# Nanobody design against a Pseudomonas DUF5629 domain-containing protein

Target sequence: MSRTLIDALEQADMLEVEGLHAFEFDLYEVEADDDIELEVRALEGKQQLCWAFNHAELLAARYDEEQDLWVVTQDGKEYWVRCYDAYGAEGDDA

Starting nanobody (VHH): EVQLVESGGGLVQPGGSLRLSCAASGFALRNYFMSWVRQAPGKGLEWIGEIFVSGSTDYNPSLKSLVTISRDNSKNTLYLQMNSLRAEDTATYYCTAARGVVIVGGFDGDYWGQGTTVTVSS

The two are predicted to dock like this:
Amino acid sequence: MSRTLIDALEQADMLEVEGLHAFEFDLYEVEADDDIELEVRALEGKQQLCWAFNHAELLAARYDEEQDLWVVTQDGKEYWVRCYDAYGAEGDDA
Amino acid sequence: EVQLVESGGGLVQPGGSLRLSCAASGFALRNYFMSWVRQAPGKGLEWIGEIFVSGSTDYNPSLKSLVTISRDNSKNTLYLQMNSLRAEDTATYYCTAARGVVIVGGFDGDYWGQGTTVTVSS
């Protein structure tokens, strides 16, 4: 099975949502499809934005190969999420 | 399907304390951004504070020493504890719920209760 956004989030060291670096994100254990699974906080200037996505929304997210990011649809709106995992070190041994 | 009902308002003397409740139905409140907002007679809206899914809280700095927001997920109820009340705290107090995304400290609520009125007067 191809990697899902939930798989990527479990490996992620850092996130961007809508091009903003998250200073904090939380991935919760959930019991129901409409339980919030991801909460993300980012700054845009002095303003704090917070996003919350439920299990069903994360599971349904699609990977956009051209943009190298995930698209989460919530209430008819699309949100761009980019994951950076901790294992993303280059093969730079020189 | 979402409904919010505030209660606990009334008349209180200066220096007194009061706890407001906001009963939520149609959703589990832990899955929404929940906030308290107030409106004094003839004034604009004033954000009081917000509780996140994690249970952490942010407050309006001007009110931070006077208020505490908490929740009881098993009762699906949000609370606002207010202490050292003054005449300028006379207002209608609203709880709000937002899904998806918010600006912290904003008035982004998708759902608002009817409000409960607090009057601080001797």

The site centers on a target strand running from Gln47 to Asn54. Around it lie Tyr28, Glu39, Arg41, Gln74 and Tyr79 in other strands, Glu57 in a helix, and the loop residues Asp34, Asp35, Ile36 and Asp75. The nanobody's CDR3 loop pairs with the central strand, backbone to backbone, while CDR1 reaches the Asp35 loop and CDR2 faces the target's Tyr28, Glu39 and Arg41.

Numbering is sequential along each chain and follows no antibody scheme. Every structure and outcome here is a computed prediction, and none comes from measurement. Each step starts from, and is compared with, the best design so far, called the reference.

## 1. Valine 53 to isoleucine

In CDR2, Val53 rests against the target's Tyr28, Ile36 and Glu39, and its backbone hydrogen-bonds to Glu39. With isoleucine here, the design ranks higher and becomes the reference.

Ile53 keeps those contacts, and its extra carbon probably fills the space beside Tyr28 and Ile36 more fully. The binder's Phe33 and Ser54 also gain contacts with Glu39, while its Asn31 loses a hydrogen bond to the backbone of target Asp34.

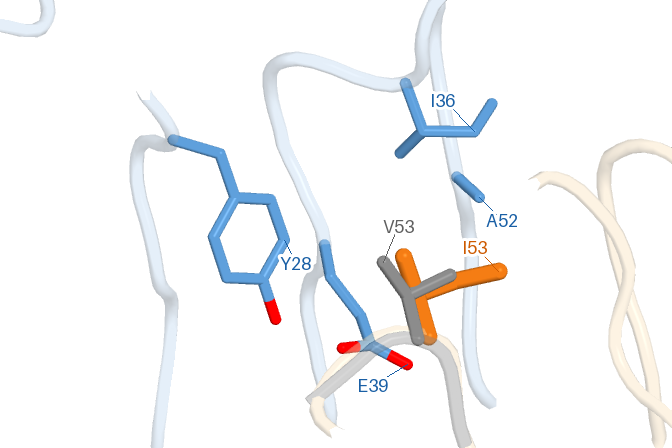
Valine 53 (gray) to isoleucine (orange), with the target's Tyr28, Ile36, Glu39 and Ala52 in blue. Dashes in these pictures mark polar contacts in a single prediction; the description keeps to bonds found in a majority of the models.

## 2. Arginine 30 to lysine

Arg30 in CDR1 forms a salt bridge with the target's Asp35. Predicted affinity holds steady with lysine, and the reference stays. Lys30 makes the same bridge, so either positive side chain appears to serve.

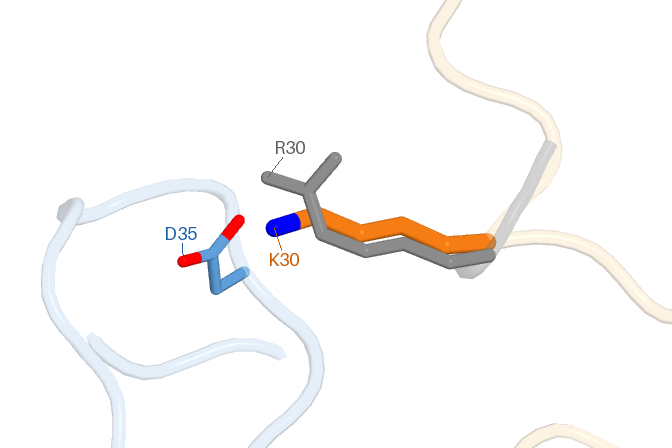
Arginine 30 to lysine, beside the target's Asp35.

## 3. Arginine 30 to lysine, phenylalanine 52 to leucine, isoleucine 103 to valine

Arg30 pairs with target Asp35, Phe52 in CDR2 lies against target Arg41 and Cys50, and Ile103 in CDR3 touches target Gln47 and Leu49. The combination ranks about level with the reference and is not kept. Each new residue retains the old partners, suggesting that smaller hydrophobic side chains suffice at 52 and 103.

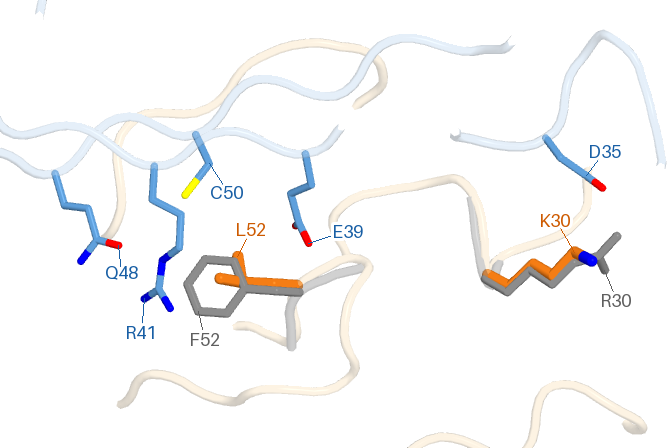
Phenylalanine 52 to leucine and arginine 30 to lysine, with target residues including Asp35, Arg41 and Cys50.

## 4. Isoleucine 53 to proline

Ile53 contacts the target's Tyr28, Ile36 and Glu39, with a backbone hydrogen bond to the last. The proline variant is a poorer predicted binder.

Pro53 touches only Ile36. Proline has no backbone NH to donate, which plausibly explains the missing bond and part of the decline. Nearby contacts shift too, with the binder's Asn31 letting go of target Asp35.

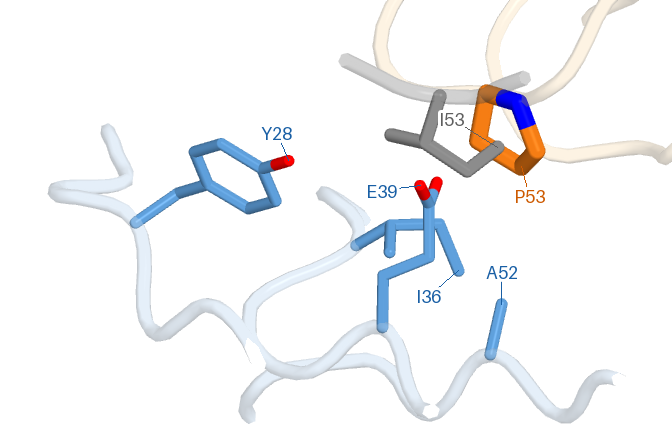
Isoleucine 53 to proline, with the target's Tyr28, Ile36 and Glu39.

## 5. Serine 56 to threonine

Ser56 in CDR2 only grazes the target's Arg41. Threonine leaves the ranking essentially unchanged and is not adopted. Its contact is just as marginal, and a salt bridge from binder Asp58 to Arg41 disappears at no evident cost.

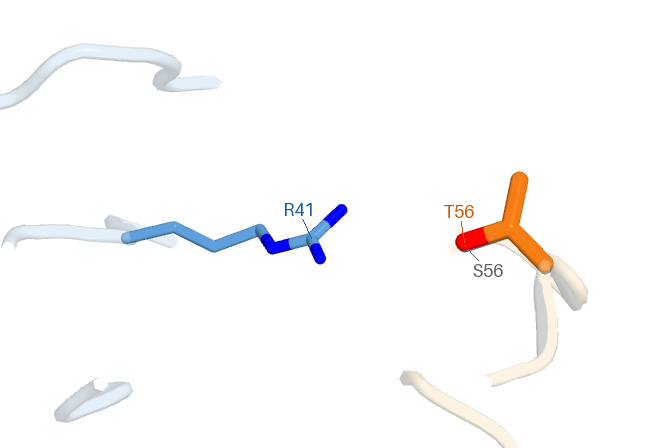
Serine 56 to threonine, near the target's Arg41.

## 6. Arginine 30 to tyrosine, arginine 99 to asparagine, valine 101 to tryptophan

Arg30 bridges to target Asp35. In CDR3, Arg99 forms salt bridges with target Glu57 and Asp75 and leans on Gln74, while Val101 touches target Trp51. Predicted affinity falls.

Tyr30 hardly reaches Asp35 and Asn99 has no lasting contact, although Trp101 adds target Leu49. Losing both arginines' interactions with acidic residues may outweigh that extra packing, but the effects cannot be separated.

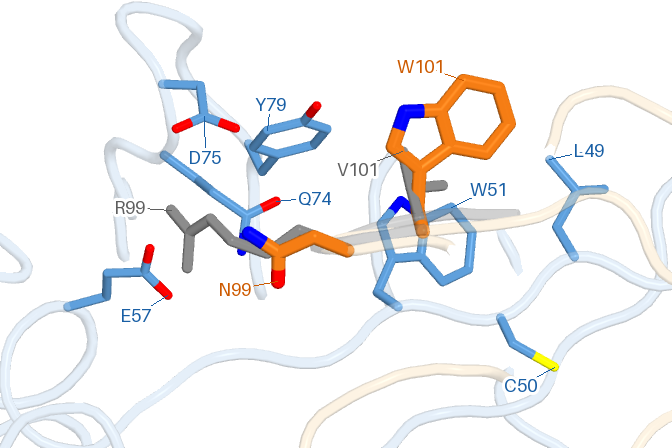
Valine 101 to tryptophan and arginine 99 to asparagine, with target residues including Leu49, Trp51, Glu57 and Asp75.

## 7. Phenylalanine 52 to tyrosine, isoleucine 53 to proline, valine 104 to tyrosine

Phe52 meets target Arg41 and Cys50, and Ile53 meets target Tyr28, Ile36 and Glu39. Val104 in CDR3 rests against target Gln48 and pairs with its backbone. This design ranks far lower.

Tyr52 keeps its partners, Pro53 retains only Ile36, and Tyr104 retains only the backbone bond. Despite some new contacts elsewhere, binder Asn31 loses its hydrogen bonds to target Asp35 and Ile36. Proline alone costs less in step 4, so one or both tyrosines probably add to the penalty.

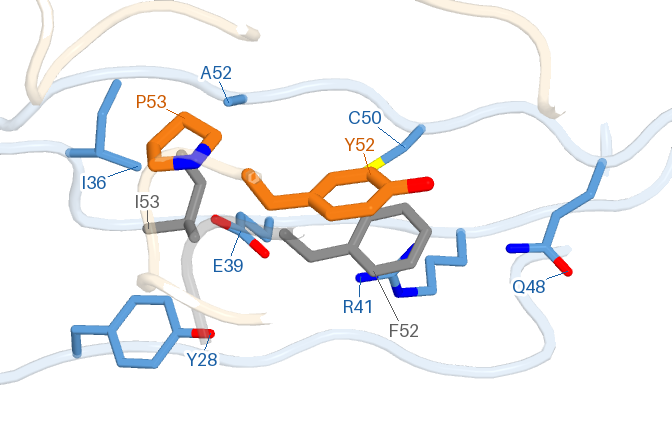
Isoleucine 53 to proline and phenylalanine 52 to tyrosine, with target residues including Tyr28, Ile36, Arg41 and Cys50.

## 8. Asparagine 31 to isoleucine

Asn31 in CDR1 nestles against the target's Asp35 and Ile36, hydrogen-bonding to Asp35 and to the Ile36 backbone. Predicted affinity falls sharply with this replacement.

Ile31 merely touches Ile36, and binder Ile53 loses contact with target Tyr28. A hydrocarbon side chain cannot replace the amide's hydrogen bonds, which likely hold CDR1 against this acidic loop.

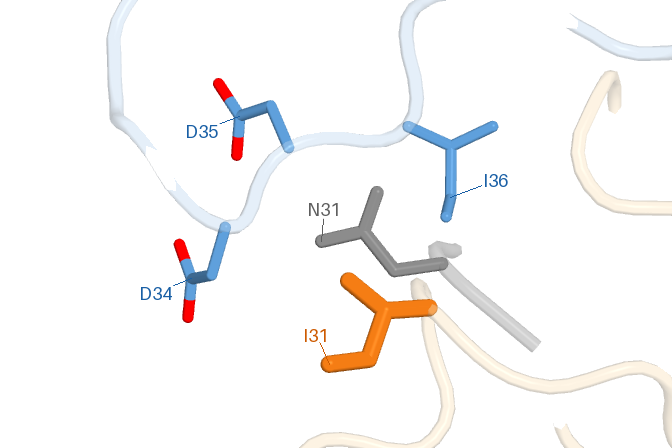
Asparagine 31 to isoleucine, with the target's Asp34, Asp35 and Ile36.

## 9. Arginine 99, glycine 100 and valine 104, each to tyrosine

Arg99 engages target Glu57, Gln74 and Asp75, while Gly100 and Val104 pair with the target backbone at Ala52 and Gln48, respectively. The result is a much poorer predicted binder.

The nanobody cannot be placed reliably on the target, so there are no new contacts to interpret. Three bulky rings may disrupt CDR3's strand pairing, though none can be singled out.

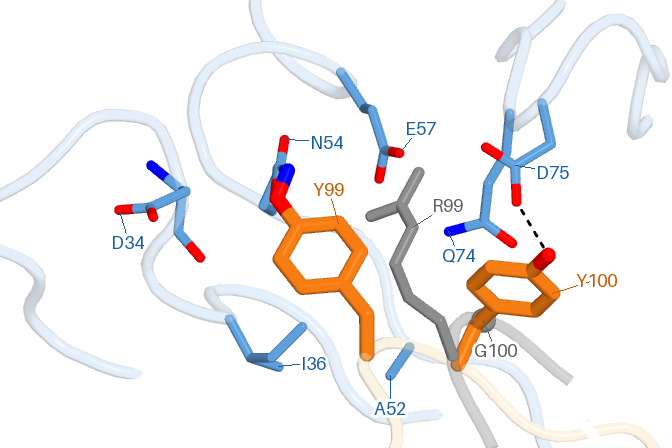
Arginine 99 and glycine 100 to tyrosine, with target residues including Ala52, Glu57, Gln74 and Asp75.

## 10. Serine 56 to aspartate

Ser56 sits just within reach of target Arg41. The aspartate variant ranks about the same, so serine stays. Asp56 lies near the target's Glu24, also negative, and binder Asp58 loses its bridge to Arg41. Water may screen these charges at the interface's edge.

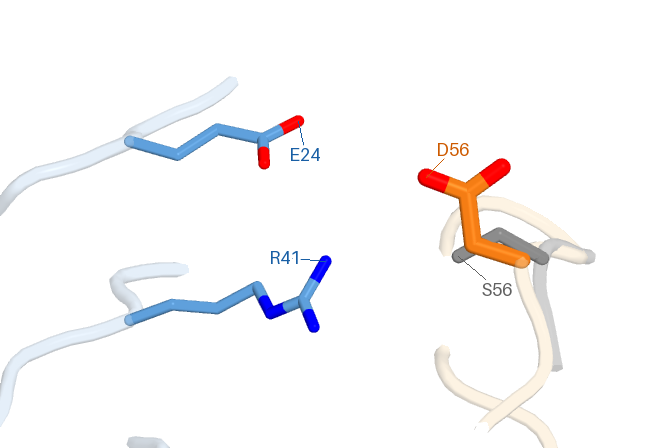
Serine 56 to aspartate, with the target's Glu24 and Arg41.

## 11. Aspartate 58 to asparagine

Asp58 in CDR2 forms a salt bridge with target Arg41. Neutralizing it leaves predicted affinity about where it was, and the reference stands.

Asn58 makes no persistent contact, while binder Ser56 picks up a hydrogen bond to Arg41. Together with steps 5 and 10, this suggests that the bridge contributes little.

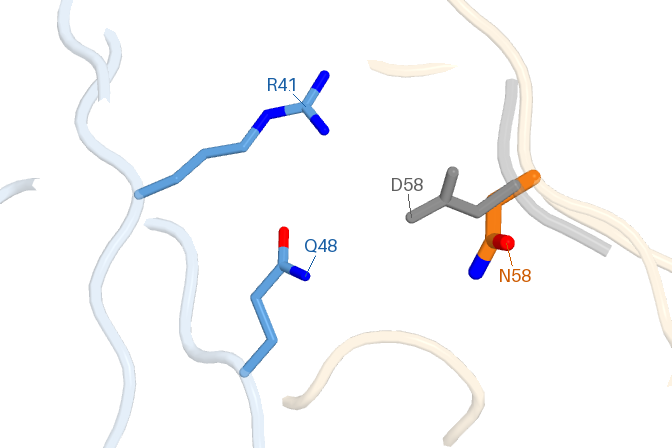
Aspartate 58 to asparagine, with the target's Arg41 and Gln48.

## 12. Isoleucine 53 to leucine

Ile53, set against target Tyr28, Ile36 and Glu39, is exchanged for its isomer. The design ranks far lower.

Leu53 has the same partners and the same backbone bond, so the contacts do not explain the drop. One possibility is shape: isoleucine and valine branch at the beta carbon, next to the backbone, whereas leucine branches farther out.

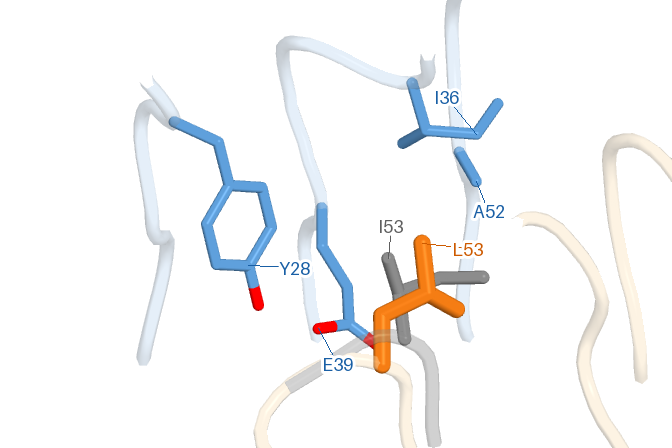
Isoleucine 53 to leucine, with the target's Tyr28, Ile36 and Glu39.

## 13. Glycine 100 to arginine

Gly100 in CDR3 shares a backbone hydrogen bond with target Ala52. With arginine, predicted affinity falls steeply.

Arg100 keeps that bond, touches target Gln74 and forms a salt bridge with target Asp75, but also approaches the target's positive Lys77. Repulsion may contribute. Since step 9 also puts a large residue here and fares badly, the position may need glycine's small size or backbone freedom.

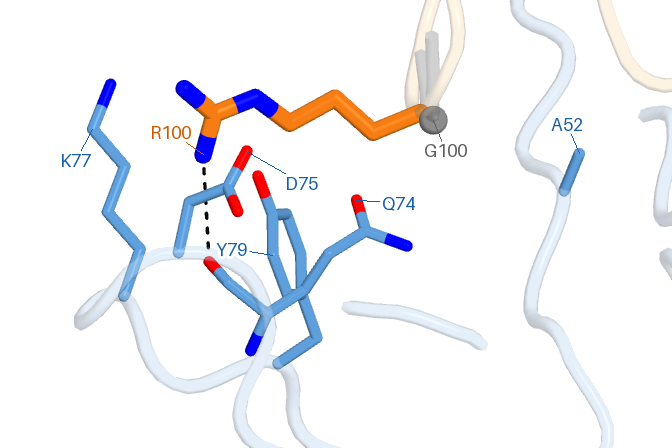
Glycine 100 to arginine, with the target's Ala52, Gln74, Asp75 and Lys77.

## 14. Phenylalanine 33 to leucine, phenylalanine 52 to asparagine, isoleucine 103 to valine

Phe33 in CDR1 spans target Glu39, Cys50, Trp51 and Ala52. Phe52 touches target Arg41 and Cys50, and Ile103 touches target Gln47 and Leu49. The variant is a far poorer predicted binder.

No dependable bound arrangement emerges. Val103 is tolerated in step 3, so the likelier causes are losing the ring at 33, making 52 polar, or both.

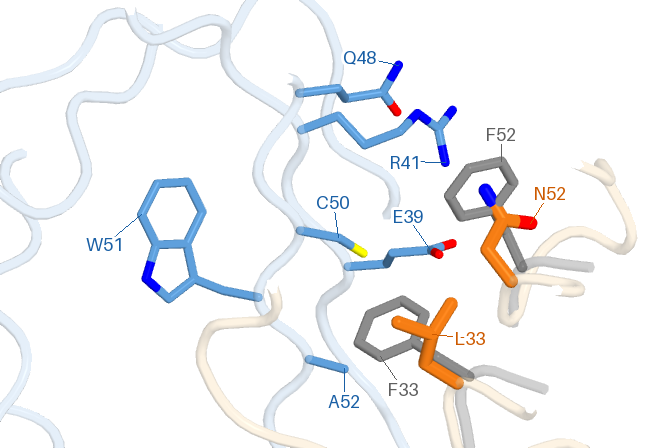
Phenylalanine 33 to leucine and phenylalanine 52 to asparagine, with target residues including Glu39, Arg41, Cys50 and Trp51.

## 15. Arginine 99 to tyrosine, valine 102 to leucine, isoleucine 103 to histidine

Within CDR3, Arg99 bridges to target Glu57 and Asp75 and touches Gln74, Val102 pairs with the backbone of target Cys50, and Ile103 meets target Gln47 and Leu49. Predicted affinity rises, and all three replacements enter the reference.

Tyr99 gives up the salt bridges but lies against target Ile36 and Gln74 and hydrogen-bonds to target Asn54 and Glu57. Leu102 and His103 keep their predecessors' contacts. New hydrogen bonds join binder Ser56 to target Arg41, and the binder's Val104 backbone to target Gln47. Tyrosine's ring and hydroxyl plausibly suit this partly nonpolar, partly polar patch, but no variant isolates it, so the gain belongs to the set.

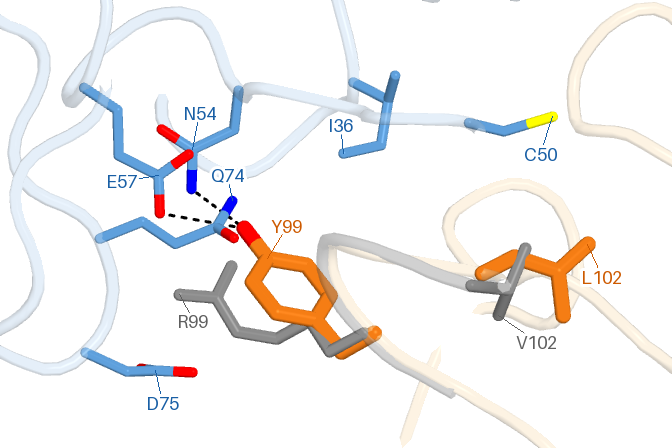
Arginine 99 to tyrosine and valine 102 to leucine, with target residues including Ile36, Cys50, Asn54, Glu57 and Gln74.

## 16. Phenylalanine 52 to leucine

Phe52 still rests on target Arg41 and Cys50. Leucine ranks about level with the new reference and is not carried forward. It keeps both contacts, though binder Ser56 loses its bond to Arg41. As in step 3, the aromatic ring seems optional.

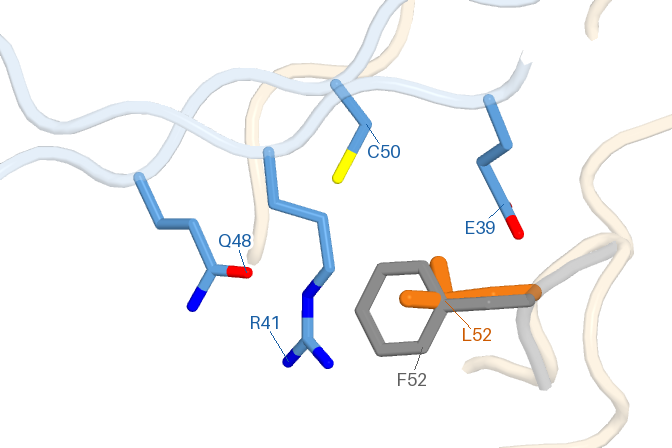
Phenylalanine 52 to leucine, with the target's Glu39, Arg41, Gln48 and Cys50.

## 17. Arginine 30 to lysine, histidine 103 to valine, glycine 109 to phenylalanine

Arg30 pairs with target Asp35, His103 touches target Gln47 and Leu49, and Gly109 in CDR3 has no stable target contact. Predicted affinity scarcely moves, and the reference is retained.

Lys30 and Val103 keep the same partners, Phe109 finds none, and the hydrogen bonds that binder Ser56 and Val104 gain in step 15 disappear. That step's improvement therefore seems to require neither those bonds nor histidine.

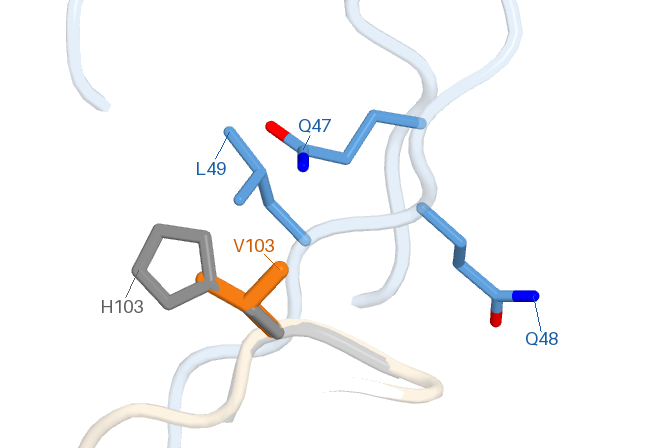
Histidine 103 to valine, with the target's Gln47, Gln48 and Leu49.

## 18. Serine 56 to aspartate

In the current reference, Ser56 hydrogen-bonds to target Arg41. The aspartate variant is a comparable predicted binder and is not kept. Asp56 loses the bond and sits near the like charge of target Glu24, again suggesting a forgiving position.

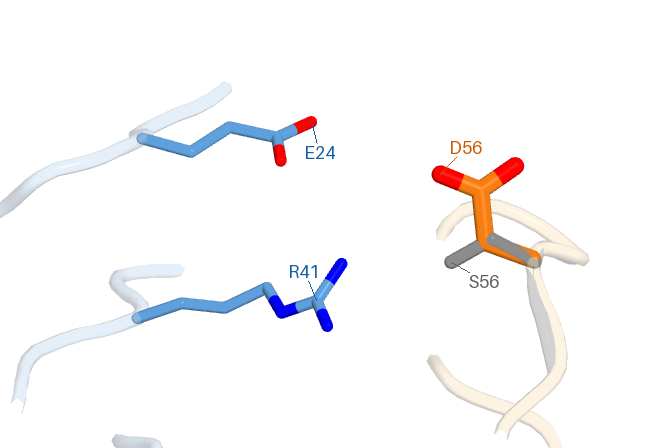
Serine 56 to aspartate, near the target's Glu24 and Arg41.

## 19. Isoleucine 53 to tyrosine

Ile53 fits against target Tyr28, Ile36 and Glu39. With tyrosine, the design ranks lower.

Tyr53 keeps Tyr28, Ile36 and the backbone bond to Glu39, but no longer packs against Glu39. Binder Asn31 loses its hydrogen bonds to target Asp35 and Ile36, so the larger ring may disturb the neighboring CDR1 contact.

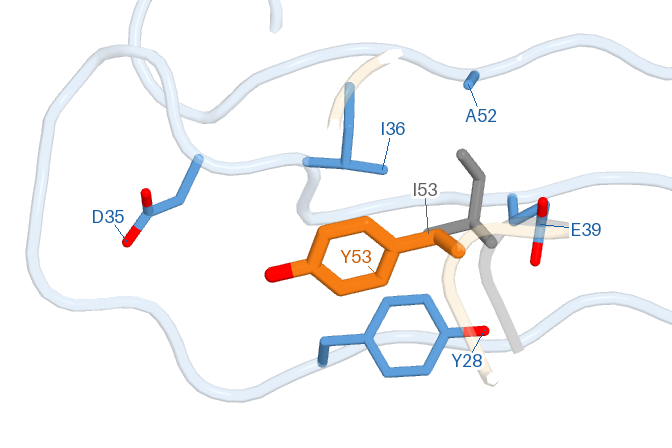
Isoleucine 53 to tyrosine, with the target's Tyr28, Asp35, Ile36 and Glu39.

## The resulting design

The best design is that of step 15, which ranks far higher than the start. It carries valine 53 to isoleucine, arginine 99 to tyrosine, valine 102 to leucine and isoleucine 103 to histidine.

Final sequence: EVQLVESGGGLVQPGGSLRLSCAASGFALRNYFMSWVRQAPGKGLEWIGEIFISGSTDYNPSLKSLVTISRDNSKNTLYLQMNSLRAEDTATYYCTAAYGVLHVGGFDGDYWGQGTTVTVSS

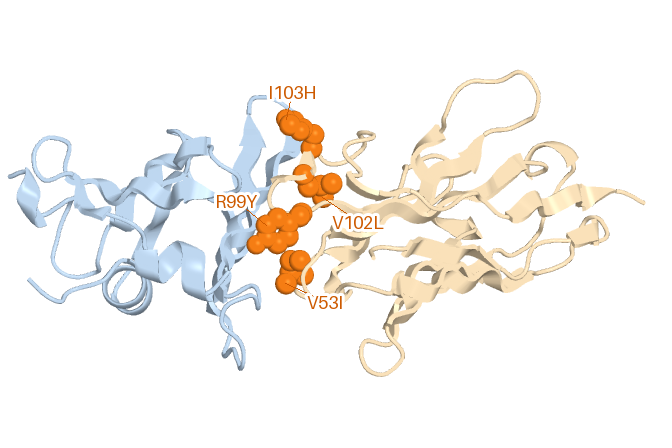
The final complex, with the target in pale blue, the binder in pale orange and side chains that differ from the start as orange spheres.

## What this target wants from a binder

The predictions favor a CDR3 whose backbone at 100, 102 and 104 pairs with the target's Ala52, Cys50 and Gln48. They favor glycine at binder position 100, and Tyr99 with Leu102 and either histidine or valine at 103. In CDR2, isoleucine is the best residue tried at 53, apparently matching the surface by target Tyr28 and Ile36 in size and branching. In CDR1, they favor the hydrogen-bonding amide of Asn31 and probably the ring of Phe33, although the latter is only changed in combination.

The binder has more latitude elsewhere: arginine or lysine at 30, phenylalanine or leucine at 52, and small polar or acidic residues at 56 and 58. The predictions argue against proline, leucine or tyrosine at 53, a hydrophobic replacement at 31, and bulk at 100, even when it brings a new salt bridge.